Designing a minibinder for a Cro/C1-type helix-turn-helix protein

The target is a Cro/C1-type helix-turn-helix domain-containing protein.

Target sequence: MFAQNIKKLRKQYGYTQTQMAEKLGVAKTTYASYEQDRRTPDTNIQNKIADLFETSLDALHGREKLNEVEVESLFFNHIEGLNELPKEEQDRIIQNLLEQGAFLVERSKRNNI

Starting binder: SSREFTVALFKAFRRYVRMREENPGLTSEEFYNYIKSTSDLYEELRRFLDEENVKELFERMEPIVRRYLRLRREARRRRNQ

Predicted starting complex, target first:
């Protein structure tokens, strides 16, 4: 469960295994072994992984759900300090980003990429 | 899926915010060149956007980054009063 969850989150965050290893201060082969469920990281590394993906150890170990709602919560935590703003400003920033992105996605489809 | 794009979009915003904090003069073109040359994030965005629209995404994102940083500074100032 842990190995599957960190692999899922790494891909969602767009990190390579090499990038994860660098962020955690371990060899790439060591990190790869975590995702293969061949080695379990110590508590220090597990906490760094949880902090990096802005999630809990319980979620990483499957004691809480990593579902669509949790992934959306991770989106909000990606933007450092967003929760310090009034809710209306948070929503405005998020909506503006989504609107700009959606427009460009639709335009790229018309350009037949 | 739109979920994959949304994740990539917010990762790009987070990275842009961090780099703009370290370099207030960072332009959208400089950010684009950095992301294109050094980040798997470019490849994630390219799954959904052509090259020209990835560049334009960062142009459109720049004022949103500026607004966010201004609002965050204002919120932190009020907390410290």
């Amino acid at each position: 469960m842990f190995a599957q969850n960190i692999k899922k989150l790494r891909k969602q965050y767009g990190y390579t295994q090499t990038q994860m290893a660098e962020k955690l201060g371990v060899a790439k082969t060591t990190y790869a072994s975590y995702e293969q469920d061949r080695r379990t990281p110590d508590t220090n590394i597990q906490n760094k992984i949880a902090d990096l993906f802005e999630t809990s150890l319980d979620a990483l170990h499957g004691r809480e759900k990593l579902n669509e709602v949790e992934v959306e919560s991770l989106f909000f935590n990606h933007i450092e300090g967003l929760n310090e703003l009034p809710k209306e400003e948070q929503d405005r920033i998020i909506q503006n980003l989504l609107e700009q992105g959606a427009f460009l996605v639709e335009r790229s489809k018309r350009n037949n990429i | 899926s739109s979920r994959e794009f949304t994740v990539a979009l917010f990762k790009a915003f987070r990275r842009y915010v961090r780099m703009r904090e370290e370099n207030p003069g960072l332009t959208s073109e400089e950010f684009y060149n950095y992301i294109k040359s050094t980040s798997d994030l470019y490849e994630e965005l390219r799954r959904f956007l052509d090259e020209e629209n990835v560049k334009e995404l960062f142009e459109r994102m720049e004022p949103i980054v500026r607004r966010y940083l201004r609002l965050r500074r204002e919120a932190r100032r009020r907390r410290n009063q």

All structures and binding effects here are computed predictions, not measurements.

Problem: What do N53D and R67E do to the starting binder?

Solution: The pair is predicted to be neutral. Both sites lie in the binder's fourth helix. Asp53 turns a hydrogen bond with target Arg107 into a salt bridge but stops packing against Leu104. Glu67 gives up a salt bridge with target Glu89 for one with Arg92, whose charge previously opposed the binder's arginine. These exchanges may cancel, and the starting sequence remains the working design.

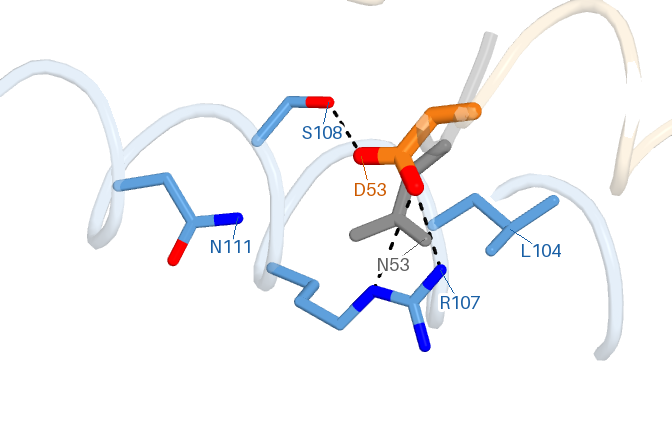
N53D near target Leu104, Arg107 and Ser108, with the old side chain gray, the new one orange and target residues blue. These views use one predicted model apiece and draw its polar contacts as dashes; the text counts only contacts that most of the models share.

Problem: How do R72E and A75I fare, farther along that helix?

Solution: No change in binding is predicted, so neither is kept. Ile75 reaches target Glu84 and Leu85, which alanine only grazed. However, Glu72 loses arginine's hydrogen bond to the target's Glu80 backbone, and binder Arg76 separates from Glu84. The added packing may merely replace lost polar contacts.

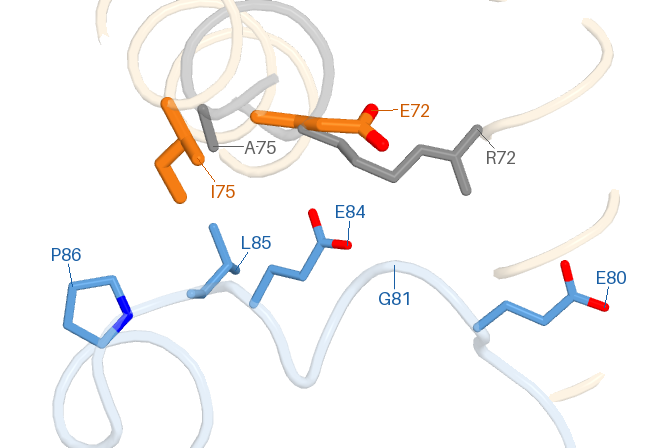
A75I and R72E near target Glu80, Gly81, Glu84 and Leu85.

Problem: What follows from K11R and F13P in the first helix?

Solution: This trial is predicted to impair binding and is discarded. Arg11 loses lysine's contact with target His78. Phe13 lay against target Ile79 and Leu97, whereas proline reaches only Leu97. Proline also lacks the backbone NH used in helical hydrogen bonding, making it a plausible culprit.

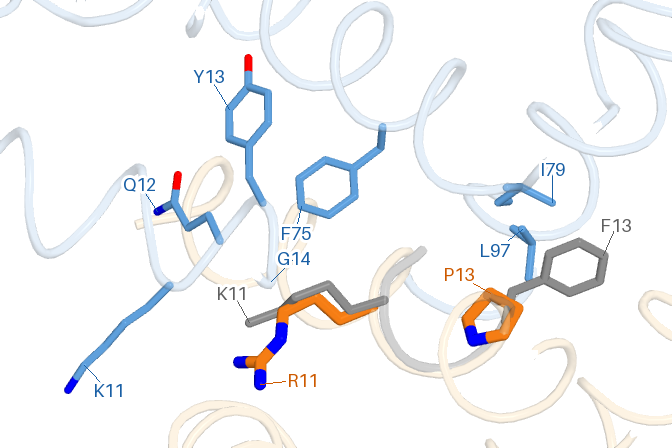
F13P and K11R with target residues including Phe75, Ile79 and Leu97.

Problem: What happens with L57Y and I64N in the fourth helix?

Solution: The substitutions are predicted to be deleterious and are dropped. Tyr57 meets target Leu104, as leucine did. Asn64 gains a hydrogen bond to target Asn96 but loses isoleucine's contact with Leu97, as do binder Leu9 and Met61. The polar bond probably cannot repay that hydrophobic packing.

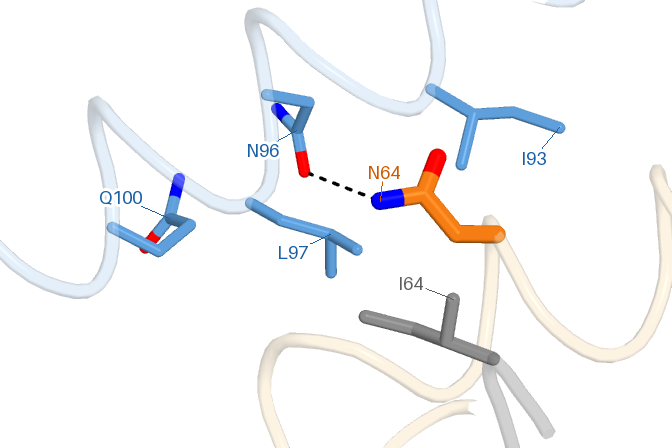
I64N near target Ile93, Asn96, Leu97 and Gln100.

Problem: How does the binder respond to F5Y and R79H?

Solution: Predicted binding holds steady, and the working design stands. In the first helix, Tyr5 preserves phenylalanine's packing against target Gly101 and Val105 and adds a hydrogen bond to the Gly101 backbone. Near the binder's C-terminus, His79 forfeits arginine's salt bridge with target Glu84, possibly offsetting that gain.

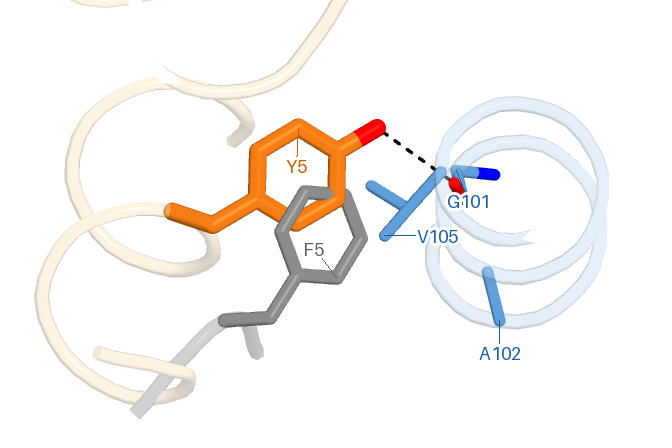
F5Y beside target Gly101, Ala102 and Val105.

Problem: What comes of pairing R67E with Y68F?

Solution: This combination is predicted to improve binding and becomes the working design. Glu67 again pairs with target Arg92 and touches Ile93, as binder Ile64 now does too. Phe68 loses tyrosine's hydrogen bonds to the target backbone and its Ile93 contact, but stays against Ile79, Leu82 and Leu85 and adds Gly81. Better charge matching and a nonpolar ring in a hydrophobic patch could both help, but neither substitution is tested alone.

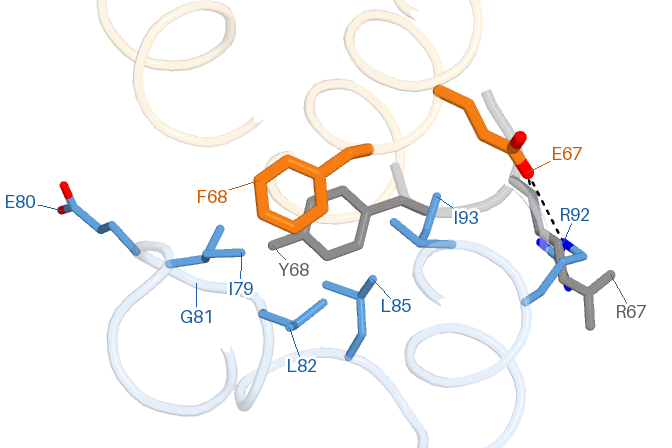
Y68F and R67E near target Ile79, Leu82, Leu85, Arg92 and Ile93.

Problem: What is the effect of V7E and E59A?

Solution: The effect is predicted to be neutral, and both are left behind. Val7, in the first helix, only brushed the target. Glu7 rests against target Leu74 as the binder shifts, while binder Arg3 and Arg14 lose salt bridges with target Glu72 and Glu54. Position 59 has no lasting contact either way.

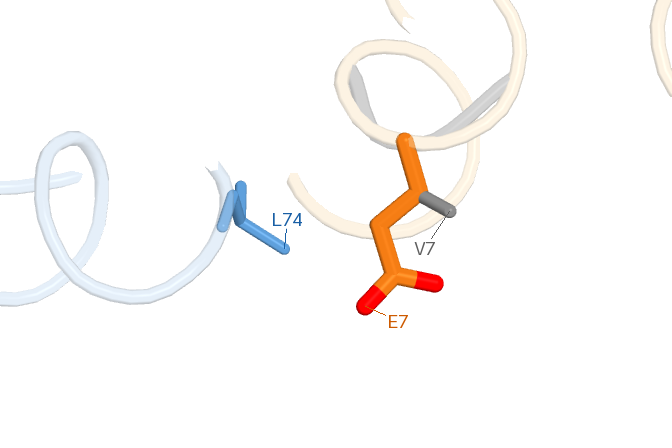
V7E beside target Leu74, with the old binder overlaid on the new pose.

Problem: Do Y34L and S39Q, in the second helix and following loop, change anything?

Solution: They are predicted to leave binding about the same and are not adopted. Leu34 loses tyrosine's packing and hydrogen bond at target Gly14, and Gln39 loses serine's faint touch on target Gln12. These contacts appear dispensable.

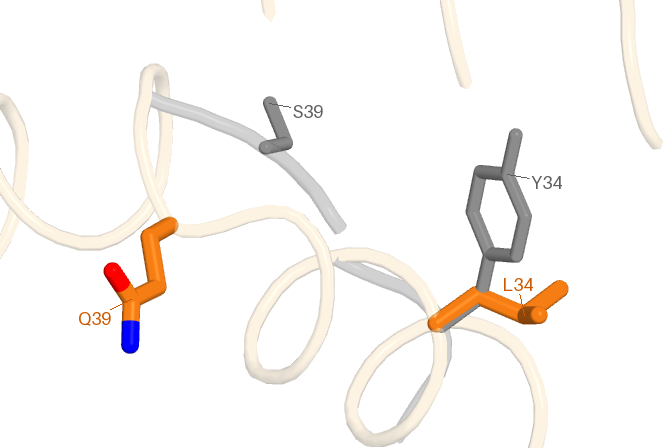
Y34L and S39Q, with the old binder overlaid and no target residue close enough to draw.

Problem: Where do F13I and R76K lead?

Solution: Together they are predicted to impair binding, so the working design stays. Ile13 retains target Ile79 and Leu97 but loses phenylalanine's contact with Ile93, which binder Ile64 and Glu67 also leave as the pose moves. Lys76 keeps its charge yet loses arginine's salt bridges with target Glu80 and Glu84. Reduced reach at either site could be responsible.

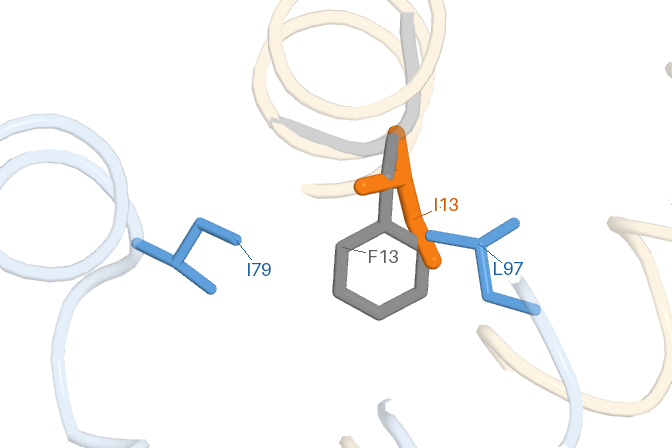
F13I near target Ile79 and Leu97, with the old binder overlaid.

Problem: How do V7T and L57F perform?

Solution: A deleterious effect is predicted, and the pair is set aside. Thr7, like valine, only skims the target. Phe57 keeps target Leu104 and adds Gly101, while binder Arg3 and Arg14 lose their salt bridges. The contacts do not explain the result well, although both trials with an aromatic at 57 suggest a poor fit for rings.

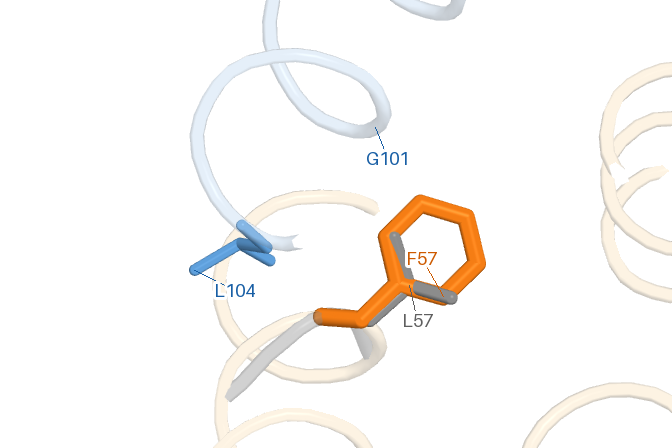
L57F near target Gly101 and Leu104, with the old binder overlaid.

Problem: What happens when R14G and R47A remove two arginines?

Solution: Binding is predicted to be unaffected, and neither substitution goes forward. Gly14 loses the salt bridge with target Glu54, while position 47, in the third helix, has no stable contact before or after. The binder shifts, bringing its Val7 and Phe10 against target Leu74, which may compensate.

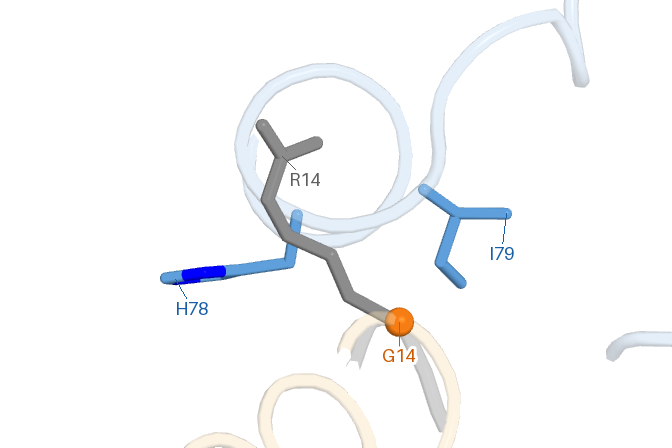
R14G near target His78 and Ile79, with the old binder overlaid.

Problem: What do R3I and D50S bring?

Solution: This trial is predicted to be neutral, leaving the working design in place. Near the binder's N-terminus, Ile3 trades a salt bridge with target Glu72 for glancing contacts. Ser50, in a loop, loses aspartate's hydrogen bond to target Asn111 but keeps its backbone bond to Ser108. Neither original side chain seems essential.

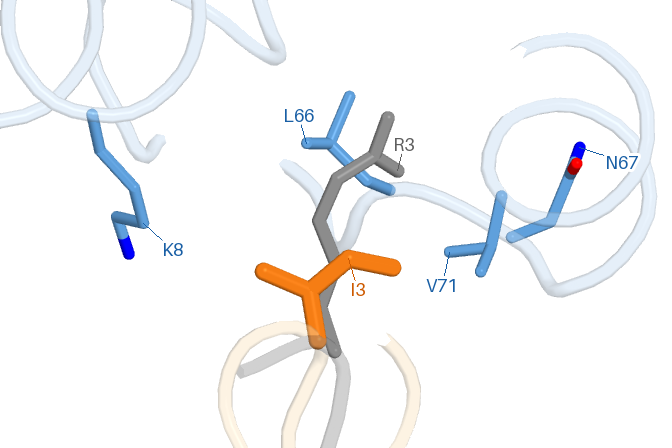
R3I near target Leu66, Asn67 and Val71, with the old binder overlaid.

Problem: How do T6R and L41Y affect the complex?

Solution: They are predicted neither to improve nor to impair binding, and are not retained. Thr6 touched target Glu72; in a shifted pose, Arg6 lies against Val71 and Leu98, presumably exchanging one useful contact for another. Position 41, in the third helix, makes no persistent contact as leucine or tyrosine.

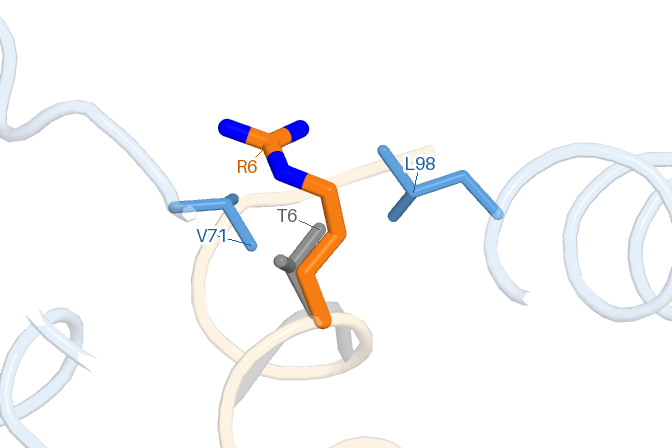
T6R near target Val71 and Leu98, with the old binder overlaid.

Problem: What results from F68M and R72Y?

Solution: The prediction is impaired binding, so both are rejected. As the pose shifts, Met68 gains target Ile93 but loses phenylalanine's contacts with Ile79 and Leu85. Tyr72 still touches target Gly81 but lacks arginine's bond to the Glu80 backbone. That bond also vanished in the neutral R72E trial, so losing the ring at 68 is the likelier cause.

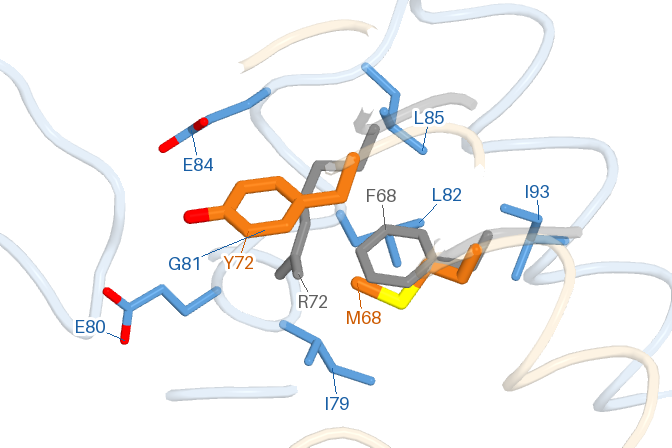
F68M and R72Y near target Ile79, Glu80, Gly81, Leu82, Leu85 and Ile93.

Problem: What is the outcome of F10V and S39Y?

Solution: The pair is predicted to be beneficial and joins the working design. Phe10 lay against target Phe76, Leu97 and Leu98; in a new pose, Val10 meets Phe75, His78 and Ile79. Binder Arg3 and Thr6 settle against target Leu66, Arg3 forms a backbone hydrogen bond with Glu64, and binder Glu21 is no longer close to the like-charged target Glu80. The smaller side chain may let the first helix seat better. Tyr39 has no steady target contact, though an indirect contribution remains possible.

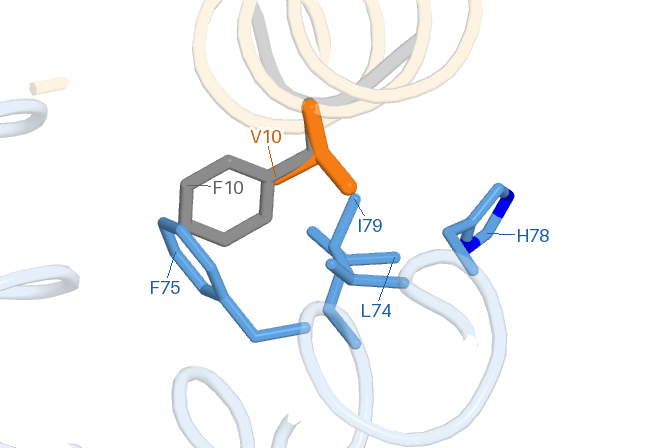
F10V near target Leu74, Phe75, His78 and Ile79, with the old binder overlaid.

Problem: What do R3L and K11L do in the first helix?

Solution: Predicted binding is essentially unchanged, and the working design stands. Leu3 keeps target Leu66 and adds target Leu9, but the backbone bond with Glu64 disappears. Leu11 rests against target Gln12 and His78, where lysine only grazed His78. The new packing may simply balance the lost bond.

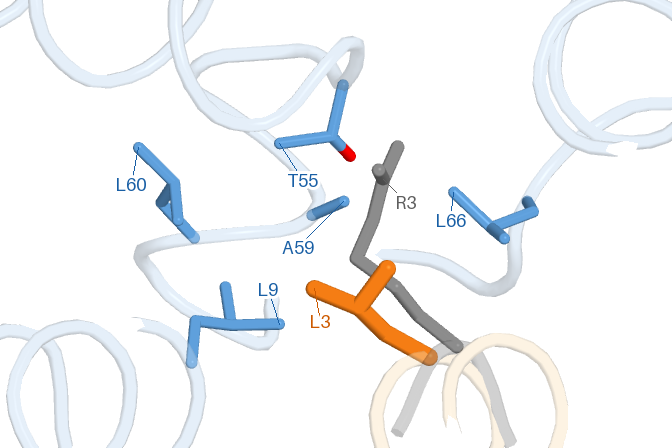
R3L near target Leu9, Leu60 and Leu66, with the old binder overlaid.

The best design overall carries F10V, S39Y, R67E and Y68F. It is predicted to bind far better than the starting sequence, with a confidently modelled interface.

Final binder: SSREFTVALVKAFRRYVRMREENPGLTSEEFYNYIKSTYDLYEELRRFLDEENVKELFERMEPIVREFLRLRREARRRRNQ

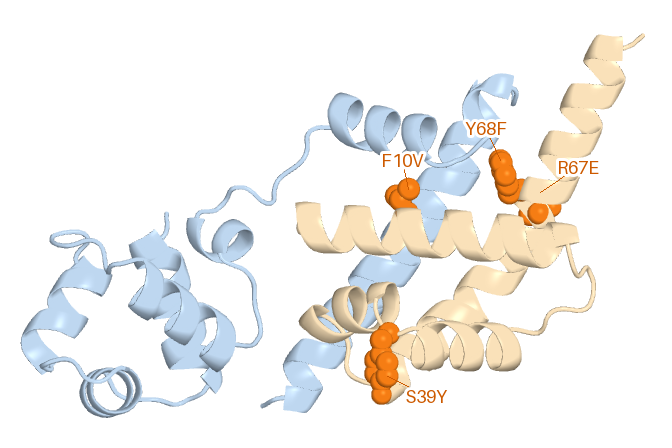
The final complex, with the target pale blue, the binder pale orange and side chains that differ from the start shown as orange spheres.

For this target, the predictions favor hydrophobic faces on the binder's first and fourth helices. In the first, they favor an aromatic at 5 against target Gly101 and Val105, a compact valine at 10 against Phe75, His78 and Ile79, and phenylalanine at 13 spanning Ile79, Ile93 and Leu97. In the fourth, they favor leucine at 57 against target Leu104, isoleucine at 64 against Ile93 and Leu97, and phenylalanine at 68 among Ile79, Leu82 and Leu85.

Around that core, the preferred model matches charges: binder Glu67 with target Arg92, binder Glu56 with target Arg107, and binder Arg76 and Arg79 with target Glu84. Extra contacts at the edges generally bring no predicted gain. The predictions argue against proline or isoleucine at 13, aromatics at 57, asparagine at 64 and methionine at 68, although each was tested alongside a second substitution that may share the blame.